The target is a bacterial protein containing an AbiEi antitoxin C-terminal domain. Its site centers on an exposed N-terminal strand, flanked by helices and loops. The structures here are models, and every verdict on binding is a prediction drawn from them, with nothing measured.

The target sequence, possibly one domain of the full protein, is MAKFIPYTFTKKEVIGYFKNDKQYENWIAGQVRSKKIVKVRNGLYVQVDVSGYPLTTKFELATKIAEDACVCYHSAFEYFGVANQVFNTVTVGSKKRFNDFTFDDIDYVRKPLKYDVQIMNIVTAAVRVTSLERTVVDCLDDIDAGGGIDEVLNVLDQIRVLDETKLLETLKAYDSVFLYQKAGYLLEYFKDKFMLTDSFFEECKSKLTNQIKYFLQDEYKEIEFNSKWKLMAPKNLKSRLNGGY

The starting minibinder, 93 residues long, is STLIVLPEAKKEGDKIIIIADGTEADKSPDESIIQTFVAERKAPGRYHLDATLPMPDGDKLDFDVRIDGKQVTVTIADPQLKFVLLQAFHRLV

Backbone model:
């Protein structure tokens, strides 16, 4: 019987095709020796074309690093085609521990995956990735992992549609007062674009305490206070939303 | 015995060529068995393959593919083979 191998695969995925480990090890060594397959790391392999280029995308490879691995943060924006920058780093969310590594000049960097909400399994692309709504909330929680505030603002400008219910589901999973503050504050600038209802913002506001926070950790030259969201924020944020002025 | 296949798909004009680079799991990994199949165009963006593999004898490769812009749909009974073929055809678009 014929058993067909995916372009990106783990030993665990294919070992069942072989009688035993020795038969597998003989086969994989032959494929590597003949330059049909390249080892990425222990137990993870990719097929290559005749020129030696991997027959995989960085997102497909990221998905195979661990059983629960998903593309997240700025890398998810890249996957959906809404990023303004492309980095040589892929951020991989997982509950499993694994060391960061480099393959084909791309750095694969682990981020702890705390929540299972809004993770998409895109079968046709062989990619697990956080939804756009989850990704926006993740990057409000860690703006640097989203590429920094200017990149996050540009991404929000590129996104055509966000589902209010999915945004709120993710915020509820975090259950973070500060994150509700940041989401309410920033997404209010996009209220009409994404057709966000008053109910969404009232839910976010209902979670606030009297605690005042800084929207960004960077030192601001000019600061304004937003009393609705209890945030100290840079005064020029609106001009950043319009492409820096 | 089991034939372990590294698949590839290539578009040549209005035909799609499936290249099955096989090695027998219980034999030398250095001895490839290359089998080539032609998915026949049935309509714009629609291809069909119905073949019996010479190696291993009697195995069937029977599927339909629809390519509509960047959307690829593979129809085959075997879910694992469906996934592998989907990846191979998706690289053609």
């Amino acid at each position: 019987m014929a058993k067909f191998i995916p372009y990106t695969f783990t030993k665990k995925e294919v070992i069942g095709y072989f009688k035993n480990d020795k038969q597998y090890e003989n086969w994989i060594a032959g494929q590597v020796r003949s330059k049909k397959i390249v080892k990425v790391r222990n137990g993870l392999y990719v097929q290559v074309d005749v020129s030696g280029y991997p027959l995989t995308t960085k997102f497909e490879l990221a998905t195979k690093i661990a059983e629960d691995a998903c593309v997240c943060y700025h890398s998810a924006f890249e996957y959906f085609g809404v990023a303004n920058q492309v980095f040589n780093t892929v951020t991989v969310g997982s509950k499993k521990r694994f060391n960061d590594f480099t393959f084909d000049d791309i750095d694969y960097v682990r981020k702890p995956l705390k929540y299972d909400v809004q993770i998409m399994n895109i079968v046709t692309a062989a990619v697990r990735v956080t939804s756009l709504e989850r990704t926006v909330v993740d990057c409000l929680d860690d703006i640097d992992a989203g590429g920094g505030i200017d990149e996050v603002l540009n991404v929000l400008d590129q996104i055509r549609v966000l589902d209010e219910t999915k945004l709120l589901e993710t915020l509820k999973a975090y259950d973070s007062v500060f994150l509700y503050q940041k989401a309410g504050y920033l997404l209010e600038y996009f209220k009409d674009k994404f057709m966000l209802t008053d109910s969404f913002f009232e839910e976010c506001k209902s979670k606030l305490t009297n605690q005042i926070k800084y929207f960004l950790q960077d030192e601001y030259k000019e600061i304004e206070f937003n009393s609705k969201w209890k945030l100290m924020a840079p005064k020029n944020l609106k001009s950043r939303l319009n492409g820096g002025y | 015995s089991t034939l372990i296949v590294l698949p590839e798909a290539k578009k040549e004009g209005d035909k799609i060529i499936i290249i099955a680079d096989g090695t027998e799991a219980d034999k030398s990994p250095d001895e490839s068995i290359i089998q080539t199949f032609v998915a026949e165009r049935k309509a714009p963006g629609r291809y069909h393959l119905d073949a019996t593999l010479p190696m291993p004898d009697g195995d069937k490769l029977d599927f339909d593919v629809r390519i509509d812009g960047k959307q690829v749909t593979v129809t085959i009974a075997d879910p694992q083979l469906k996934f592998v073929l989907l990846q191979a055809f998706h690289r053609l678009v």

The binder's first strand pairs with the target's through backbone hydrogen bonds to target M1, K3 and I5. Its helix lies against target F4, P6 and Y7, while its second strand and a loop reach target W27, R33 and K36. Each candidate is compared with the parent sequence, meaning the best design up to that point.

With D21T, predicted binding weakens sharply. D21, on the binder's second strand, rests against target K36 and forms a salt bridge with it. Threonine is uncharged and keeps no lasting contact. Binder L6 also leaves K36, and binder S1 and T23 lose hydrogen bonds, so the charge pair probably steadies more than its own corner. D21 stays.

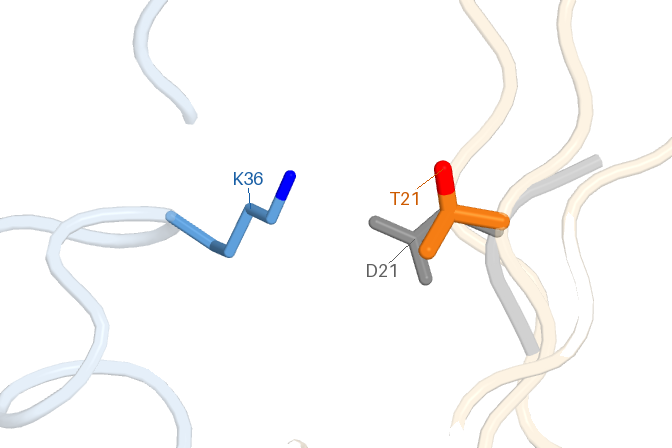
The D21T swap beside target K36, with the old side chain gray, the new one orange and target residues blue. Only one of the repeated predictions is pictured each time, with dashes for its possible hydrogen bonds; the discussion ignores those that don't recur across predictions.

The P7I variant's modeled grip on the target is tighter than before. In the binder's first strand, both proline and isoleucine lean on target F4, but isoleucine adds a backbone hydrogen bond to target Y7. Proline has no amide hydrogen to donate and fits strands poorly, which may explain the gain. Binder Q80 also settles against target K3 and F4. P7I enters the parent sequence.

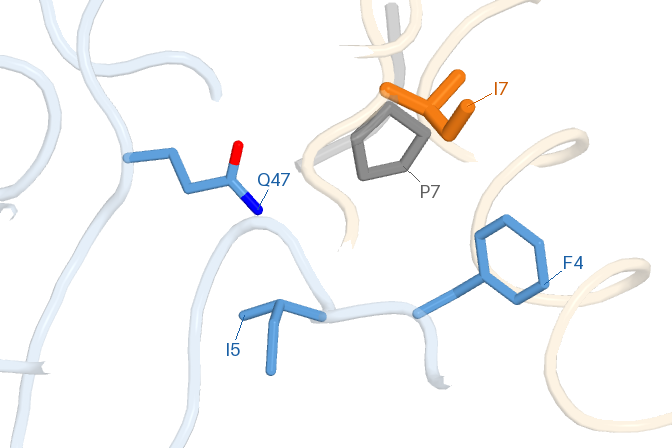
The P7I swap with target F4, I5 and Q47.

After A9K, the binder is predicted to hold the target more loosely than the parent sequence does. Farther along the same strand, alanine and lysine alike only graze target Y7. Elsewhere, binder Q87 loses its hydrogen bond to the Y7 backbone and binder V84 leaves target F4, although other contacts form. The lysine's own contacts don't explain the decline, and A9 is kept.

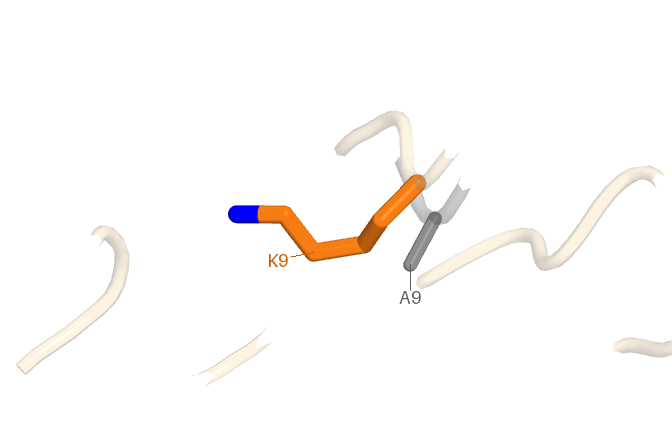
The A9K swap, with no target residue near enough to draw.

When D26V is introduced, the modeled complex is weaker. The aspartate, in a binder loop, just brushes target Q23, whereas valine sits firmly against it. However, neighboring binder A25 loses its backbone hydrogen bond to Q23, and binder P29 lifts off target G30. The branched side chain may reshape the loop at a cost greater than its added contact repays. The swap is dropped.

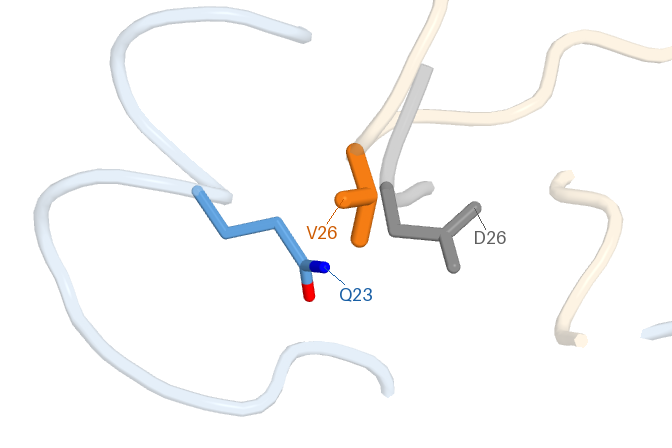
The D26V swap next to target Q23.

With I4L and P29I installed, the candidate is expected to be an inferior binder. Leucine keeps the first strand's hydrophobic contacts with target I5, F18 and W27, and adds Y17. In the loop, isoleucine retains proline's contact with target G30 but loses N26. The nearby links from binder D30 to target R33 and binder S32 to target K36 also disappear. That suggests a loop missing proline's rigidity, but the swaps cannot be judged separately, and neither is kept.

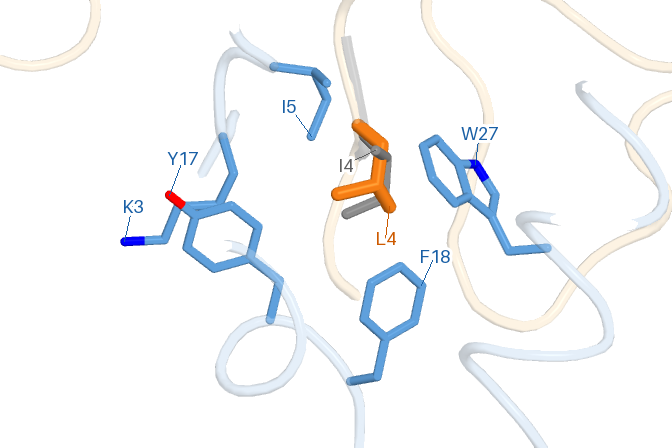
The I4L swap among target I5, Y17, F18 and W27.

With L6Q and K27S, computed binding weakens. Binder L6, on the first strand, touches target I5, K36 and Q47. Glutamine gains a hydrogen bond to Q47 but gives up K36, against which binder D21 also stops resting. In the loop, K27 only skims target N26, and serine has no stable partner. A polar group may suit leucine's niche poorly, though either swap could be responsible. The parent sequence stands.

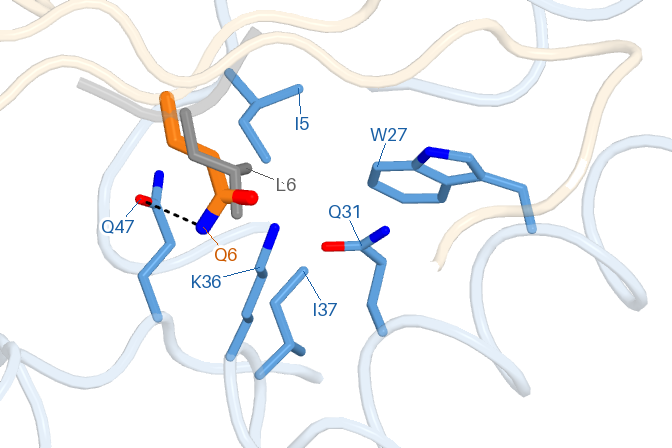
The L6Q swap with target I5, K36, I37 and Q47.

The grip of the V84A and Q87E variant is predicted to be looser than before. Both sit in the binder's helix. Alanine hardly reaches target F4, which valine contacts well. Glutamate preserves glutamine's contacts with target Y7, but replaces a hydrogen bond to target E60 with a close approach of two negative charges. Lost packing and repulsion are both plausible causes, and the pair is discarded.

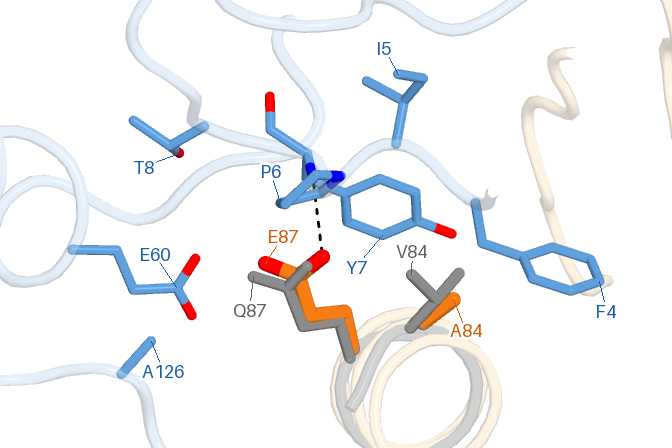
The V84A and Q87E swaps with target F4, Y7 and E60.

After A88M, the modeled binder holds on about as tightly as the parent sequence does. Alanine at this helix position already meets target Y7, and the longer methionine finds no further partner. Binder D59 gains contact with the target's N-terminus while binder Q80 loses it with target K3 and F4, perhaps an even trade. A88 remains.

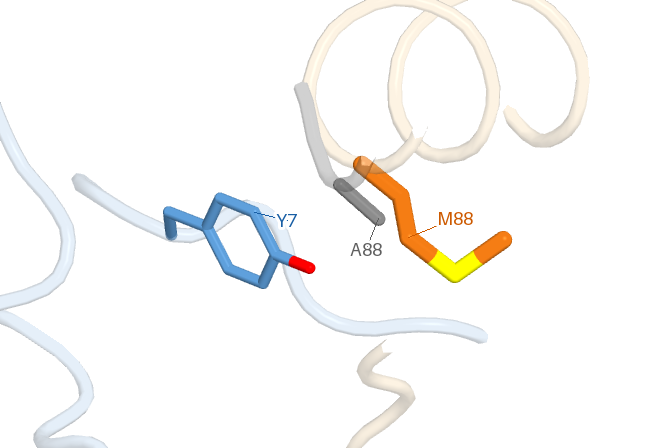
The A88M swap against target Y7.

When I76T is introduced, the predicted complex is tighter. Neither residue at this binder loop position makes lasting contact with the target, so the effect is presumably indirect. Binder L61 now reaches target F4 and binder D59 lies against target M1 and A2, while binder Q80 loses some contact. The binder may be seated a little differently, but the contacts don't show why. I76T is carried forward.

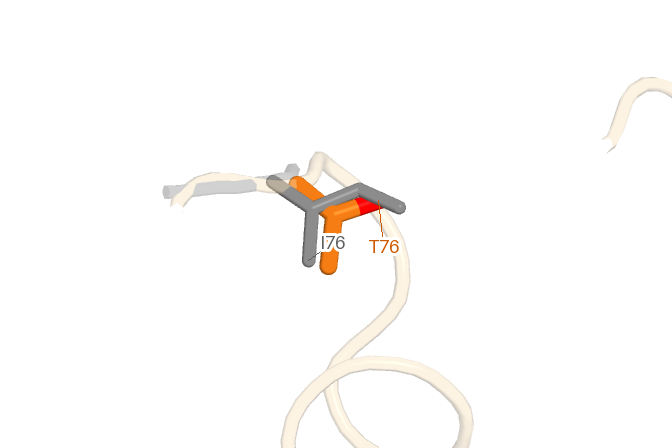
The I76T swap, with no target residue close enough to show.

With L3F installed, the design is expected to be an equivalent binder. This first-strand position pairs with target M1 and K3 through its backbone, and phenylalanine preserves those hydrogen bonds. The ring adds no contact, which likely accounts for the indifference. Leucine is retained.

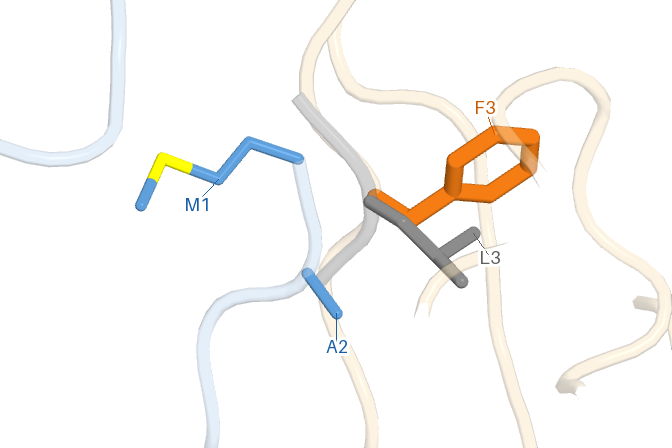
The L3F swap near target M1 and A2.

With E8Q and F89L, modeled binding improves. E8, in the binder's first strand, only brushes target Y7, D49 and L55. Glutamine hydrogen-bonds to the backbone of target V48 and rests on L55. Its amide can donate a hydrogen bond, and it removes a negative charge near D49. Helix position 89 has no persistent target contact as either residue. Elsewhere, binder L6 gains target I37, while binder D59 lets go of the N-terminus. Glutamine offers the more visible explanation, but F89L could contribute indirectly, and both join the parent sequence.

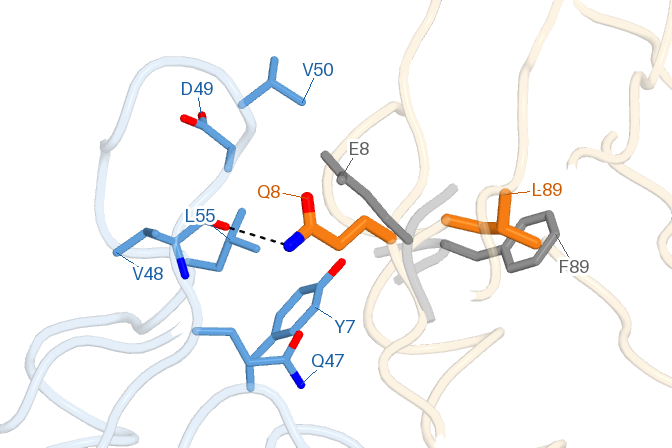
The E8Q and F89L swaps, with target V48, D49 and L55 among the residues shown.

The S32D variant's computed grip is no tighter or looser than before. Serine in this binder loop hydrogen-bonds to target K36, and aspartate turns that link into a salt bridge. Since binder D21 already pairs with the lysine, another acid may have little to add. The parent sequence keeps serine.

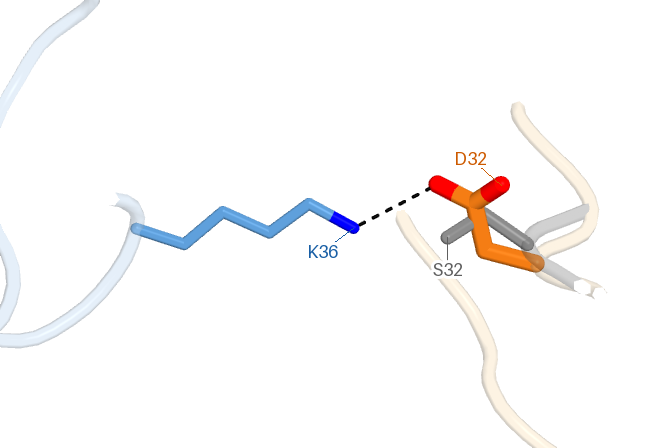
The S32D swap facing target K36.

After D57E, the binder is expected to hold on about as tightly as the parent sequence does. Aspartate in this binder loop is only marginally in touch with target M1, and glutamate makes no sustained contact. Binder M55 slips off M1 as well, suggesting that this edge of the interface has some slack. The swap is not adopted.

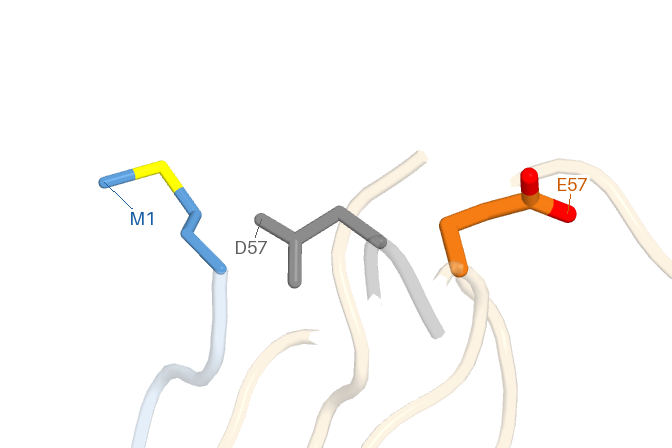
The D57E swap near target M1.

When I4D is introduced, the predicted complex is far weaker. Binder I4 fits against the hydrophobic patch of target I5, F18 and W27. Aspartate still meets the aromatic rings but loses I5, and binder L6 comes away from target I37. The likely penalty is a carboxylate stripped of water with no charged partner to compensate. Isoleucine stays.

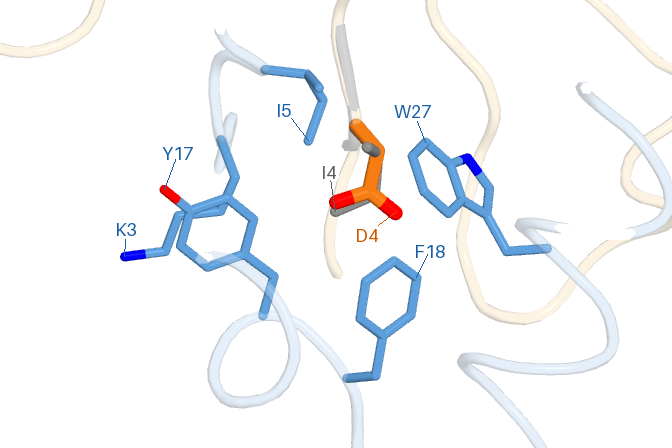
The I4D swap among target I5, F18 and W27.

With R66E installed, the candidate should, by prediction, prove an equivalent binder. Neither side chain on the binder's fifth strand engages the target consistently, so the charge reversal apparently goes unfelt. Binder F83 gains contact with target P6 without shifting the outcome, and R66 is kept.

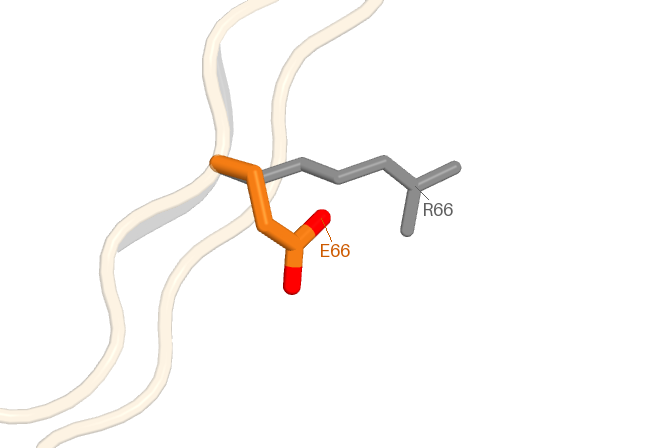
The R66E swap, with no target residue within drawing range.

With D78E, predicted binding holds steady. In the loop before the binder's helix, aspartate and glutamate both lie against target F4. The extra methylene keeps the charge and reaches nothing new, so the parent sequence is unchanged.

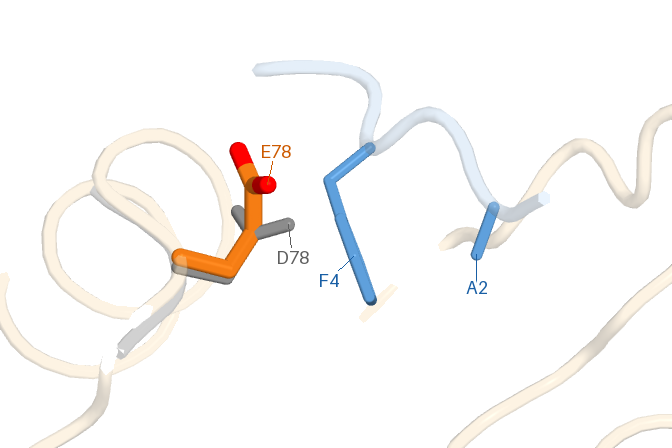
The D78E swap beside target A2 and F4.

The modeled grip of the S32D and D78N variant is much the same as before. Binder D32 again forms a salt bridge with target K36 in place of serine's hydrogen bond, and binder N78 touches target F4 as aspartate does. Because S32D makes no difference alone, the charge at position 78 seems dispensable. Neither swap is taken up.

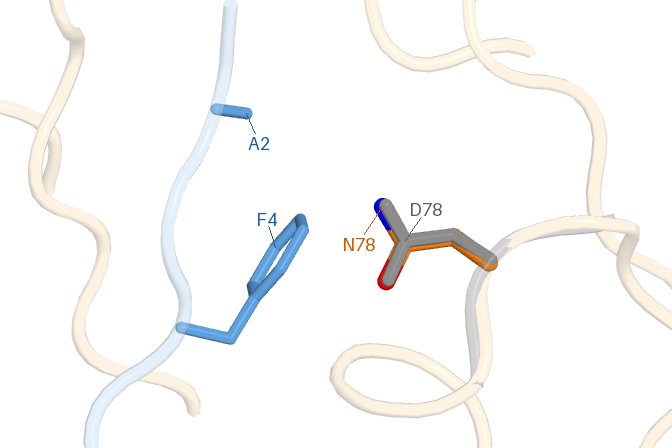
The D78N swap beside target A2 and F4.

After V84E and A88P, the binder's predicted hold is about as tight as that of the parent sequence. In the helix, glutamate keeps valine's contact with target F4 and adds P6, while proline presses on target Y7, which alanine now only grazes. Binder Q8 and A9 gain contacts with Y7, but binder Q87 loses its own and binder D78 leaves F4. Proline may distort the helix, with gains and losses canceling. Both swaps are left out.

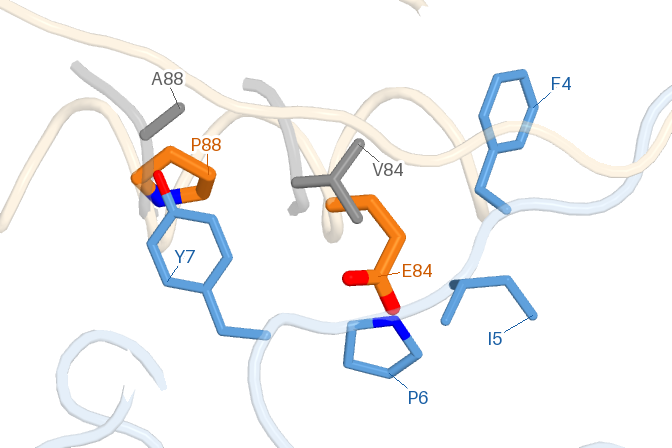
The V84E and A88P swaps along target F4, I5, P6 and Y7.

The best design overall carries P7I, E8Q, I76T and F89L. It is predicted to bind far better than the starting design, and its interface is modeled with confidence.

Its sequence is STLIVLIQAKKEGDKIIIIADGTEADKSPDESIIQTFVAERKAPGRYHLDATLPMPDGDKLDFDVRIDGKQVTVTTADPQLKFVLLQALHRLV

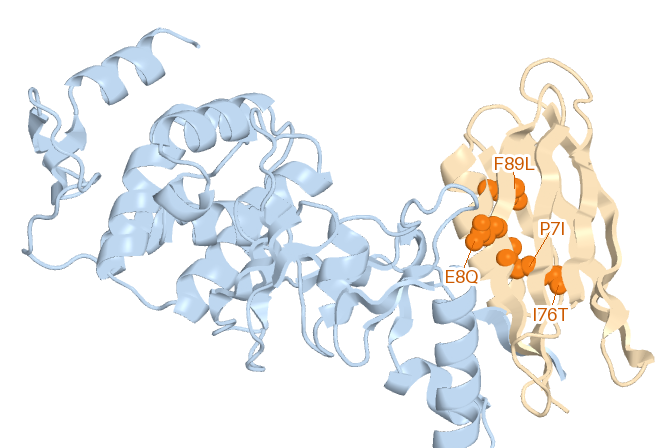
The final complex, with the target pale blue, the binder pale orange and side chains that differ from the start as orange spheres.

For this target, the predictions favor a binder strand whose backbone, at positions 3 and 5, pairs with the target's N-terminal strand. That strand wants a hydrophobic side chain at binder position 4 for target I5, F18 and W27, and isoleucine over proline at 7, beside target F4, a ring also contacted by binder L53, L61, L81 and V84. Leucine at binder 6 and a neutral amide at 8, near target V48 and D49, are favored too, although that evidence comes from paired swaps.

Around this core, the models favor aspartate at binder 21 for target K36. They retain binder D30 opposite target R33, and binder Q87 and R91 against target Y7 and E60. Threonine is preferred to isoleucine at binder 76, for no evident reason, while positions 3, 32, 57, 66, 78 and 88 tolerate the alternatives tried.

The predictions argue most strongly against putting an acid into the hydrophobic patch or removing the one at binder 21. They also disfavor lysine at binder 9 and valine at 26 and, less certainly, losing binder P29, shrinking binder V84 or placing a negative charge beside target E60.